Q: The target is a group I intron endonuclease from Kurthia, possibly just one domain of it, and the binder is a nanobody.

Target sequence: MDHRKELKEQYKEIKIEAGIYTITNTQSGDVYVGELNNLKRLNGIQFQLKTNTHNIKKLQADWNELGEGGFKFEVIEVIKQPETGYFDMKKELEKRQLHWIEQLSPAYNA

Starting nanobody: EVQLLESGGGEVQPGGSLRLSCAASGFAVSERINSWYRQAPGKQREWVSTIATKGVLMYAESVKGRFTISRDNAKNTLYLQMSSLRAEDTAVYYCATRERLLGLSGATDKYYWGQGTLVTVKP

A model of the two together, with the target as the first chain:
Amino acid sequence: MDHRKELKEQYKEIKIEAGIYTITNTQSGDVYVGELNNLKRLNGIQFQLKTNTHNIKKLQADWNELGEGGFKFEVIEVIKQPETGYFDMKKELEKRQLHWIEQLSPAYNA
Amino acid sequence: EVQLLESGGGEVQPGGSLRLSCAASGFAVSERINSWYRQAPGKQREWVSTIATKGVLMYAESVKGRFTISRDNAKNTLYLQMSSLRAEDTAVYYCATRERLLGLSGATDKYYWGQGTLVTVKP
């Protein structure tokens, strides 16, 4: 009984923040708009770029030329799951990413 | 014909302010993404600030909090209000507009540039 409640309390304290982020080339002003269901994984995106394994070829090429110091990572929206009811995080992430693509017309998402 | 004409450059003391203007013709500033860039002697041109079509403002970290981009749709003019100027802000400042071209491989962007206006911040 107490163990089950403690697990629920511990689980409530685990904060998984999904959201929309940008990567900005500080030389050109060109932007990439991405989404993650866990924003702590931004470090993984940086690792992909450092190891030449990112799937956006133009962004990877610019990264290889300018280096890490030529880019800025920013979280531009955090999406919180409602406490109750059905919530499709994948669908919401797609909706918000498309919104930001419309707002910013990011060169790397072309 | 797309044309951009910058003005408002000049000499200032450190800590001073200037307002740059970019008069546009051949397109509406409200319908495109417009940006300011700068090029210091011996350096590559670098991005300064952008105002997106929907009005979102973006700034390079080096100018954030000191520069403000804006536009006046009625005058078809882009502005850059610069304050707390430093010696490292010395550069030729260019405004630019971006045209999105759609092709078989997706979209590409074509940039149109003004002639530039010189800003000199004395040492």

Where does the nanobody sit?

A: The site includes the end of a target helix, Glu102 to Leu104, and the following loop from Ser105 onward, which the nanobody's CDR loops meet. Its framework lies against the target's strands and loop around Thr24 to Asp30, and forms salt bridges with target Lys72 and Glu74. Numbering is sequential along each chain, with no antibody scheme. All structures and binding effects here are computed rather than measured, and may be mistaken.

Q: What does A107F do in CDR3?

A: It ranks higher and becomes the running best. Both the old alanine and the new phenylalanine only graze target Ala110, so the contacts at this stage do not explain the gain.

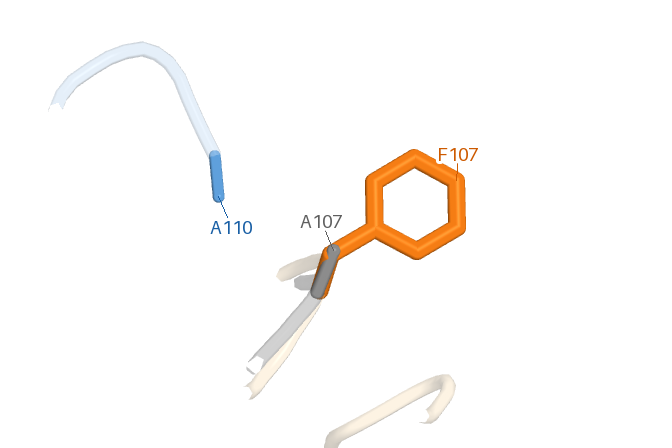
A107F beside target Ala110, with the old side chain gray, the new one orange and the target blue. Dashes in these pictures mark polar contacts in a single prediction; the discussion ignores those that don't recur across predictions.

Q: And a larger ring there, F107W?

A: The variant ranks far lower. Binder Phe107 brushes target Ala110, whereas tryptophan leaves the nanobody without a reliable placement. The double ring may be hard to accommodate.

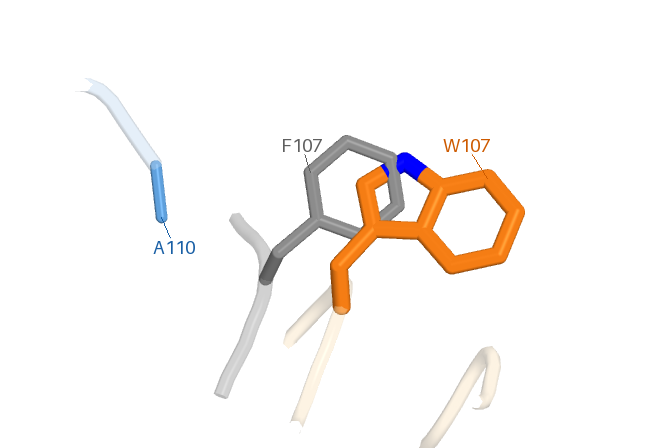
F107W next to target Ala110.

Q: How does A52W fare in CDR2?

A: It is predicted to be strongly deleterious. Binder Ala52 lightly touches Gln103 and Leu104 on the target helix, and no dependable complex emerges with tryptophan. A gap that suits a methyl group probably cannot take so much bulk.

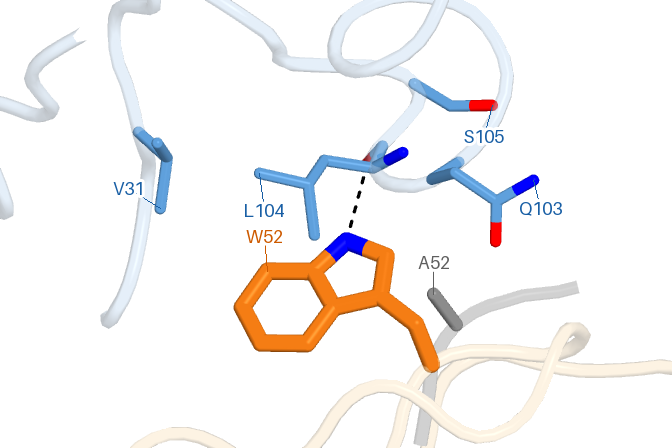
A52W with target Val31, Gln103, Leu104 and Ser105.

Q: What about D109T in CDR3?

A: The modelled interaction gets much weaker. Binder Asp109 has only marginal contact with target Ala107, yet threonine makes the docking uncertain. So slight a contact does not account for the loss.

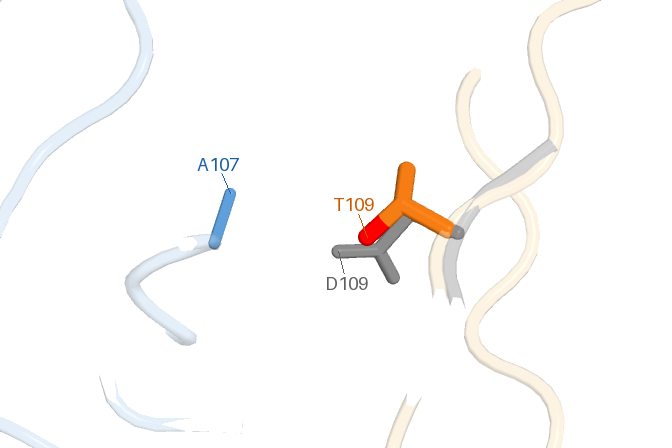
D109T laid onto the earlier design's pose, near target Ala107.

Q: R100K keeps a positive charge in CDR3. What happens?

A: It ranks far below the running best. Binder Arg100 rests against target Ser105 and hydrogen-bonds to the backbone of Ser105 and Pro106, while the lysine variant has no trustworthy pose. Charge alone seems insufficient: arginine's flat guanidinium group can reach neighbouring carbonyls in a way that lysine's single amine may not.

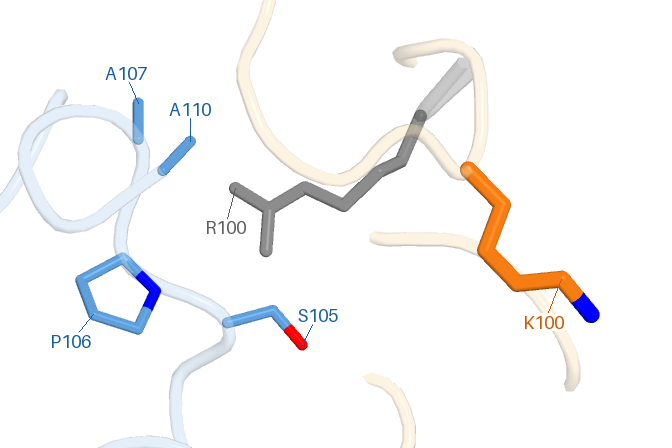
R100K overlaid on the earlier pose, with target Ser105, Pro106, Ala107 and Ala110.

Q: What comes of M58V in CDR2?

A: This edit is predicted to be highly deleterious. Binder Met58 lies against target Leu104, a pairing of two hydrophobic side chains. With valine the placement is unreliable, perhaps because a short, branched residue cannot reach as far as flexible methionine.

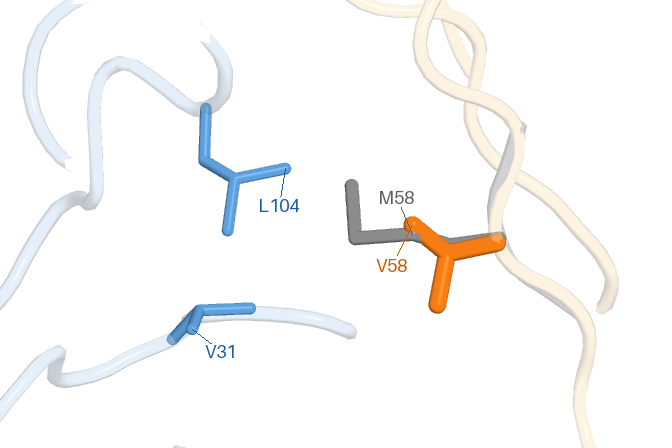
M58V superimposed on the earlier pose, with target Val31 and Leu104.

Q: How does D109F compare with the running best?

A: It ranks far lower. The binder aspartate's faint contact with target Ala107 gives way to an uncertain complex. Since threonine and phenylalanine both fare badly, the carboxylate may help hold CDR3 in shape.

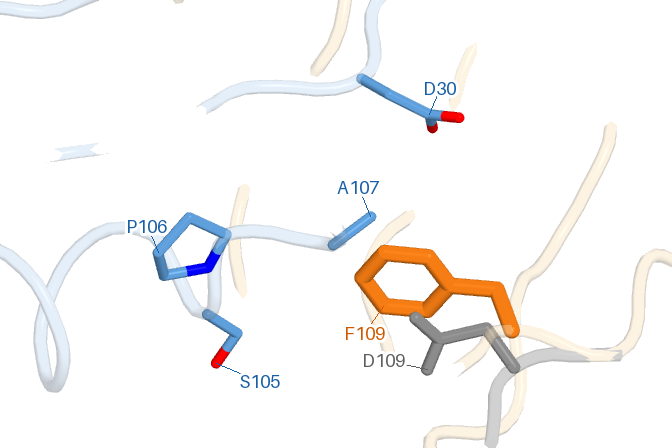
D109F laid onto the earlier pose, with target Asp30, Ser105, Pro106 and Ala107.

Q: And A52S, which adds a hydroxyl?

A: The modelled interaction becomes much weaker. Where alanine skims target Gln103 and Leu104, serine yields no convincing arrangement. Bulk may not be the only constraint, since a hydroxyl beside a leucine could lose its water without finding another partner.

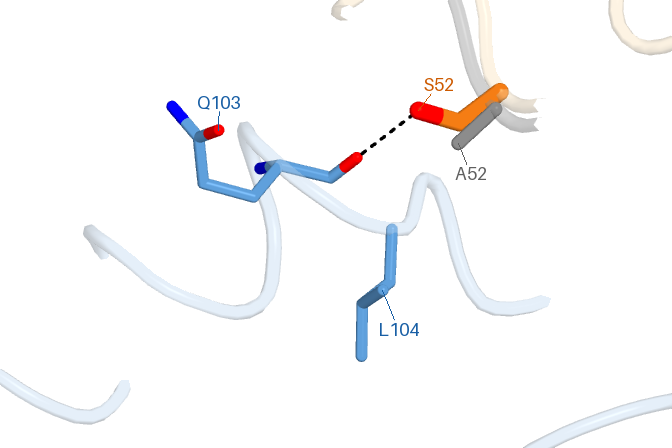
A52S beside target Gln103 and Leu104.

Q: What is the effect of F107V?

A: It is predicted to be strongly deleterious. Phenylalanine's light touch on target Ala110 is replaced by doubtful docking. Phenylalanine outranks alanine, valine and tryptophan here, which suggests a preference for a particular shape over size or hydrophobicity alone.

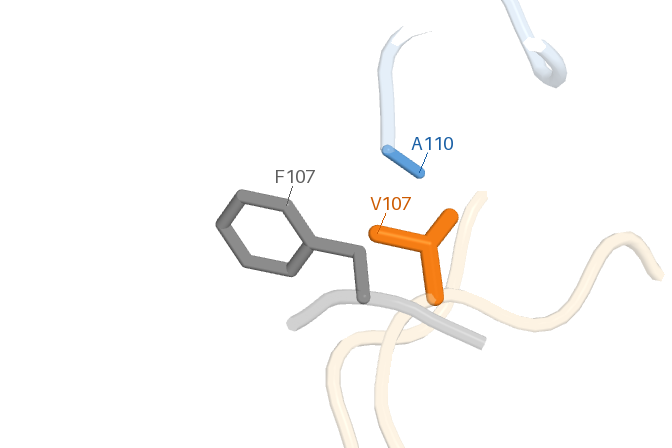
F107V near target Ala110.

Q: Where does R100W rank?

A: Far lower than the running best. Arginine's hydrogen bonds to the backbone of target Ser105 and Pro106 have no clear replacement, as the variant cannot be placed with confidence. Tryptophan's single donor on a rigid ring is probably a poor substitute.

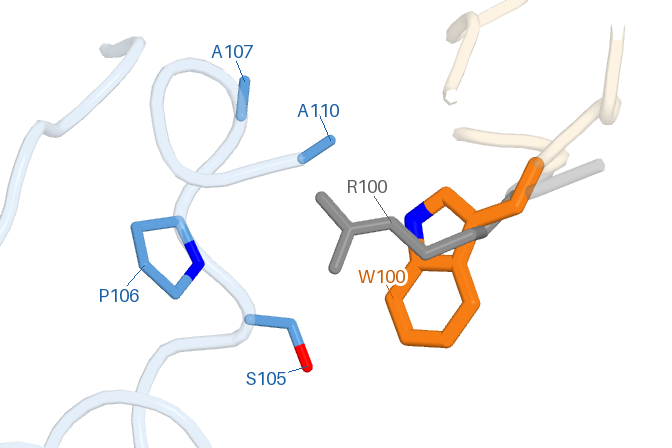
R100W overlaid on the earlier pose, with target Ser105, Pro106, Ala107 and Ala110.

Q: What about L102Y, also in CDR3?

A: The modelled interaction gets much stronger, and the running best now carries A107F/L102Y. Neither leucine nor tyrosine keeps a consistent contact with the target, so the interface offers no direct explanation. Tyrosine might favor a loop conformation that presents its neighbours well.

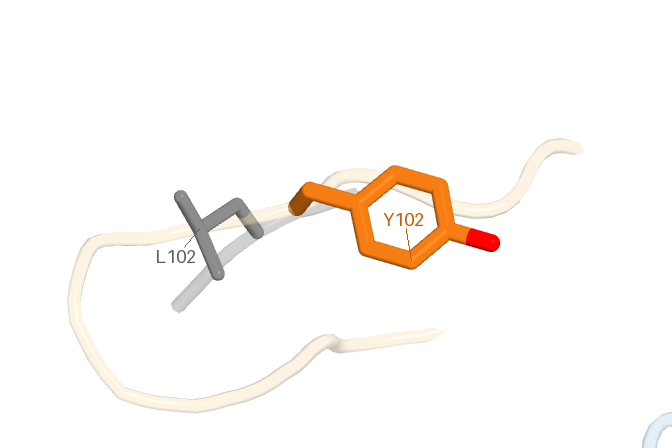
L102Y, with no target residue close enough to be drawn.

Q: On that background, what does R100H do?

A: It ranks far lower. Binder Arg100 here sits against target Ser105 and hydrogen-bonds to its backbone, while histidine gives no settled pose. Being shorter and mostly uncharged, it likely serves that backbone poorly.

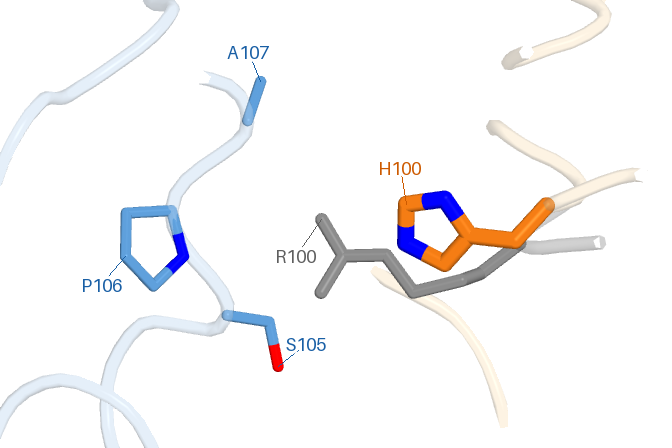
R100H laid onto the earlier pose, with target Ser105, Pro106 and Ala107.

Q: And R98Y, at the nearby CDR3 arginine?

A: The edit is predicted to be very deleterious. Binder Arg98 also presses on target Ser105 and hydrogen-bonds to its backbone, and with tyrosine the complex becomes uncertain. The two arginines appear to grip this loop together, a role that a neutral ring may not fill.

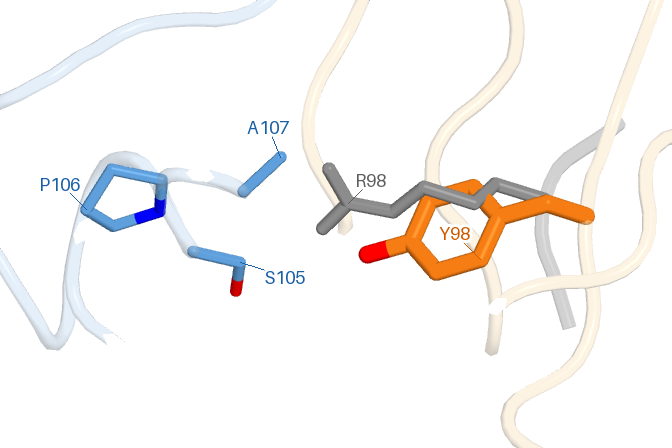
R98Y superimposed on the earlier pose, with target Ser105, Pro106 and Ala107.

Q: How does V56A fare in CDR2?

A: The modelled interaction gets far weaker. Binder Val56 nestles against target Leu104, whereas alanine only brushes Gln103 and Leu104. Removing two methyl groups probably uncovers part of this hydrophobic patch.

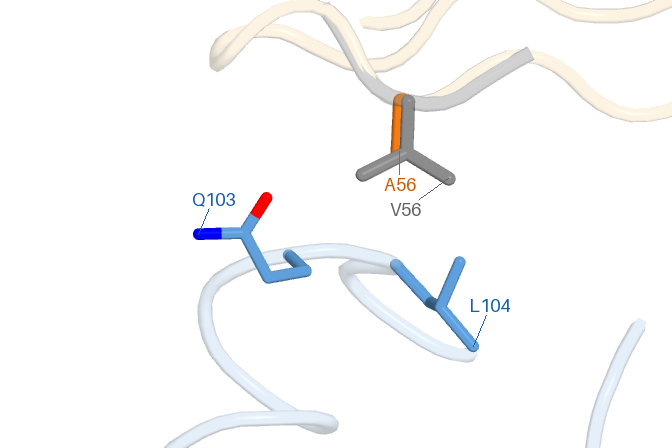
V56A with target Gln103 and Leu104.

Q: What happens with I33V in CDR1?

A: It is predicted to be beneficial and joins A107F/L102Y in the running best. Binder Ile33 leans on target Ser105, while valine makes only glancing contact with Leu104 and Ser105. A smaller hydrophobic group beside the polar serine may let the surrounding residues settle more comfortably.

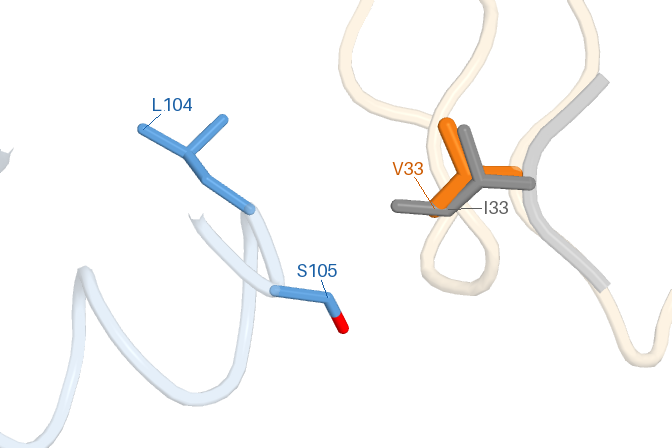
I33V beside target Leu104 and Ser105.

Q: What does K54Y do in CDR2?

A: It ranks lower. Binder Lys54 lies along target Glu102 and Gln103 and forms a salt bridge with Glu102. The variant docks differently, with Tyr54 against target Lys90, Lys91 and Glu94 and a backbone hydrogen bond to Glu94. Losing the charge pair may release the original pose, and the new contacts do not appear to compensate.

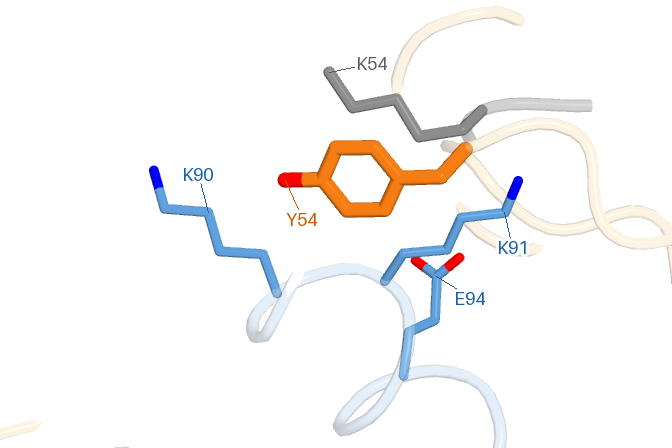
K54Y with the old binder laid onto the new pose, near target Lys90, Lys91 and Glu94.

Q: How about R98V?

A: The modelled interaction is much weaker. Arginine's packing and backbone hydrogen bond at target Ser105 give way to an unreliable placement. Valine's side chain cannot donate a hydrogen bond, and together with the tyrosine result this suggests a need for arginine's reach and charged donors.

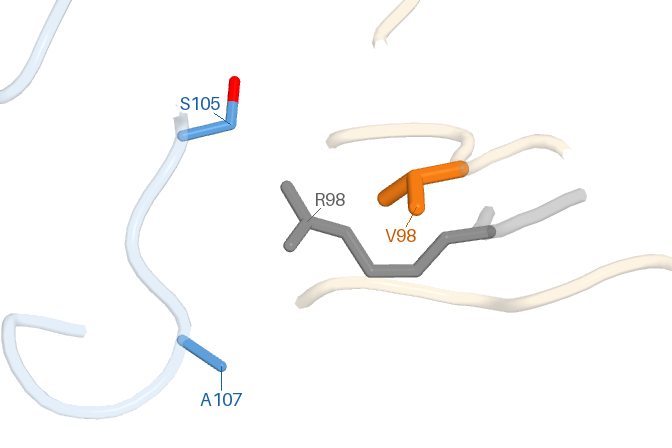
R98V with target Ser105 and Ala107.

Q: And A52P?

A: It is predicted to be strongly deleterious. Alanine grazes target Gln103 and Leu104, but proline grazes only Gln103. Elsewhere, binder Val56 loses its packing against target Leu104, and binder Gln44 its hydrogen bond to target Gln27. Proline's constrained backbone may distort CDR2 and shift the nanobody.

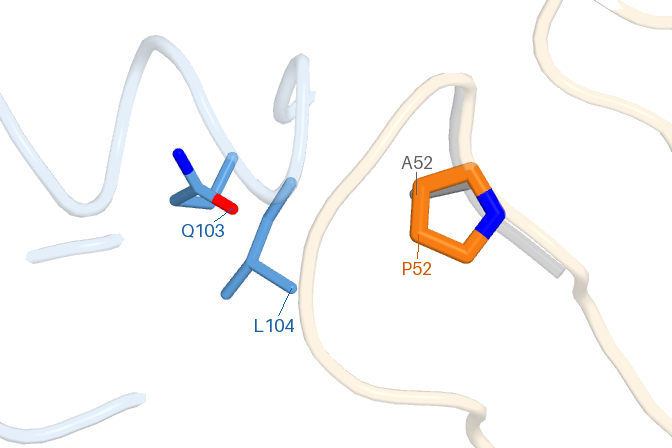
A52P next to target Gln103 and Leu104.

Q: What is the outcome of R100N?

A: The variant ranks far lower. Asparagine hydrogen-bonds to target Ser105 but lacks arginine's packing there and its bonds to the Ser105 and Pro106 backbone. Binder Trp47 comes off target Thr24, binder Arg98 stops packing against target Ser105, and binder Lys64 loses its salt bridge with target Glu74. New packing of binder Ala52, Val56 and Arg98 against target Leu104, Gln103 and Ala107, respectively, seems too little to offset this.

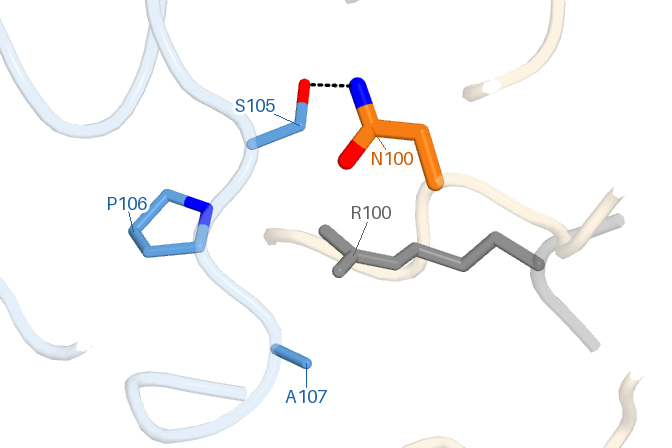
R100N with target Ser105, Pro106 and Ala107.

Q: Which design is best overall?

A: The one carrying I33V/L102Y/A107F, which ranks far higher than the start and has a confidently predicted interface. In it, binder Phe107 rests against target Asn109 and Ala110.

Its sequence is: EVQLLESGGGEVQPGGSLRLSCAASGFAVSERVNSWYRQAPGKQREWVSTIATKGVLMYAESVKGRFTISRDNAKNTLYLQMSSLRAEDTAVYYCATRERLYGLSGFTDKYYWGQGTLVTVKP

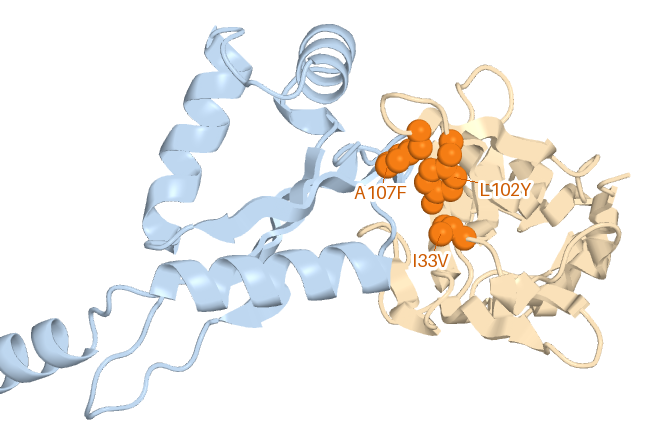
The whole final complex, with the target pale blue, the binder pale orange and the side chains that differ from the start as orange spheres.

Q: So what does this target want from a binder?

A: The predictions favor binder Arg98 and Arg100 donating hydrogen bonds to the target backbone around Ser105, hydrophobic binder Val56 and Met58 covering target Leu104, and positive binder Lys54 paired with target Glu102. Around these, they favor a nanobody with small Ala52, compact Val33, aromatic Tyr102 and Phe107, and acidic Asp109, though direct contacts explain these choices less well.

The modelled interface also uses positions that no variant probes. Binder Tyr37, Gln44, Trp47 and Tyr111 engage the target stretch from Thr24 to Asp30, and binder Glu61 and Lys64 pair with target Lys72 and Glu74.

On the nanobody, the predictions argue against replacing either arginine, even with lysine at 100, shortening the side chains at 56 and 58, or removing the charge at 54 or 109. They also disfavor bulk, a hydroxyl or proline at 52, and tryptophan or valine at 107.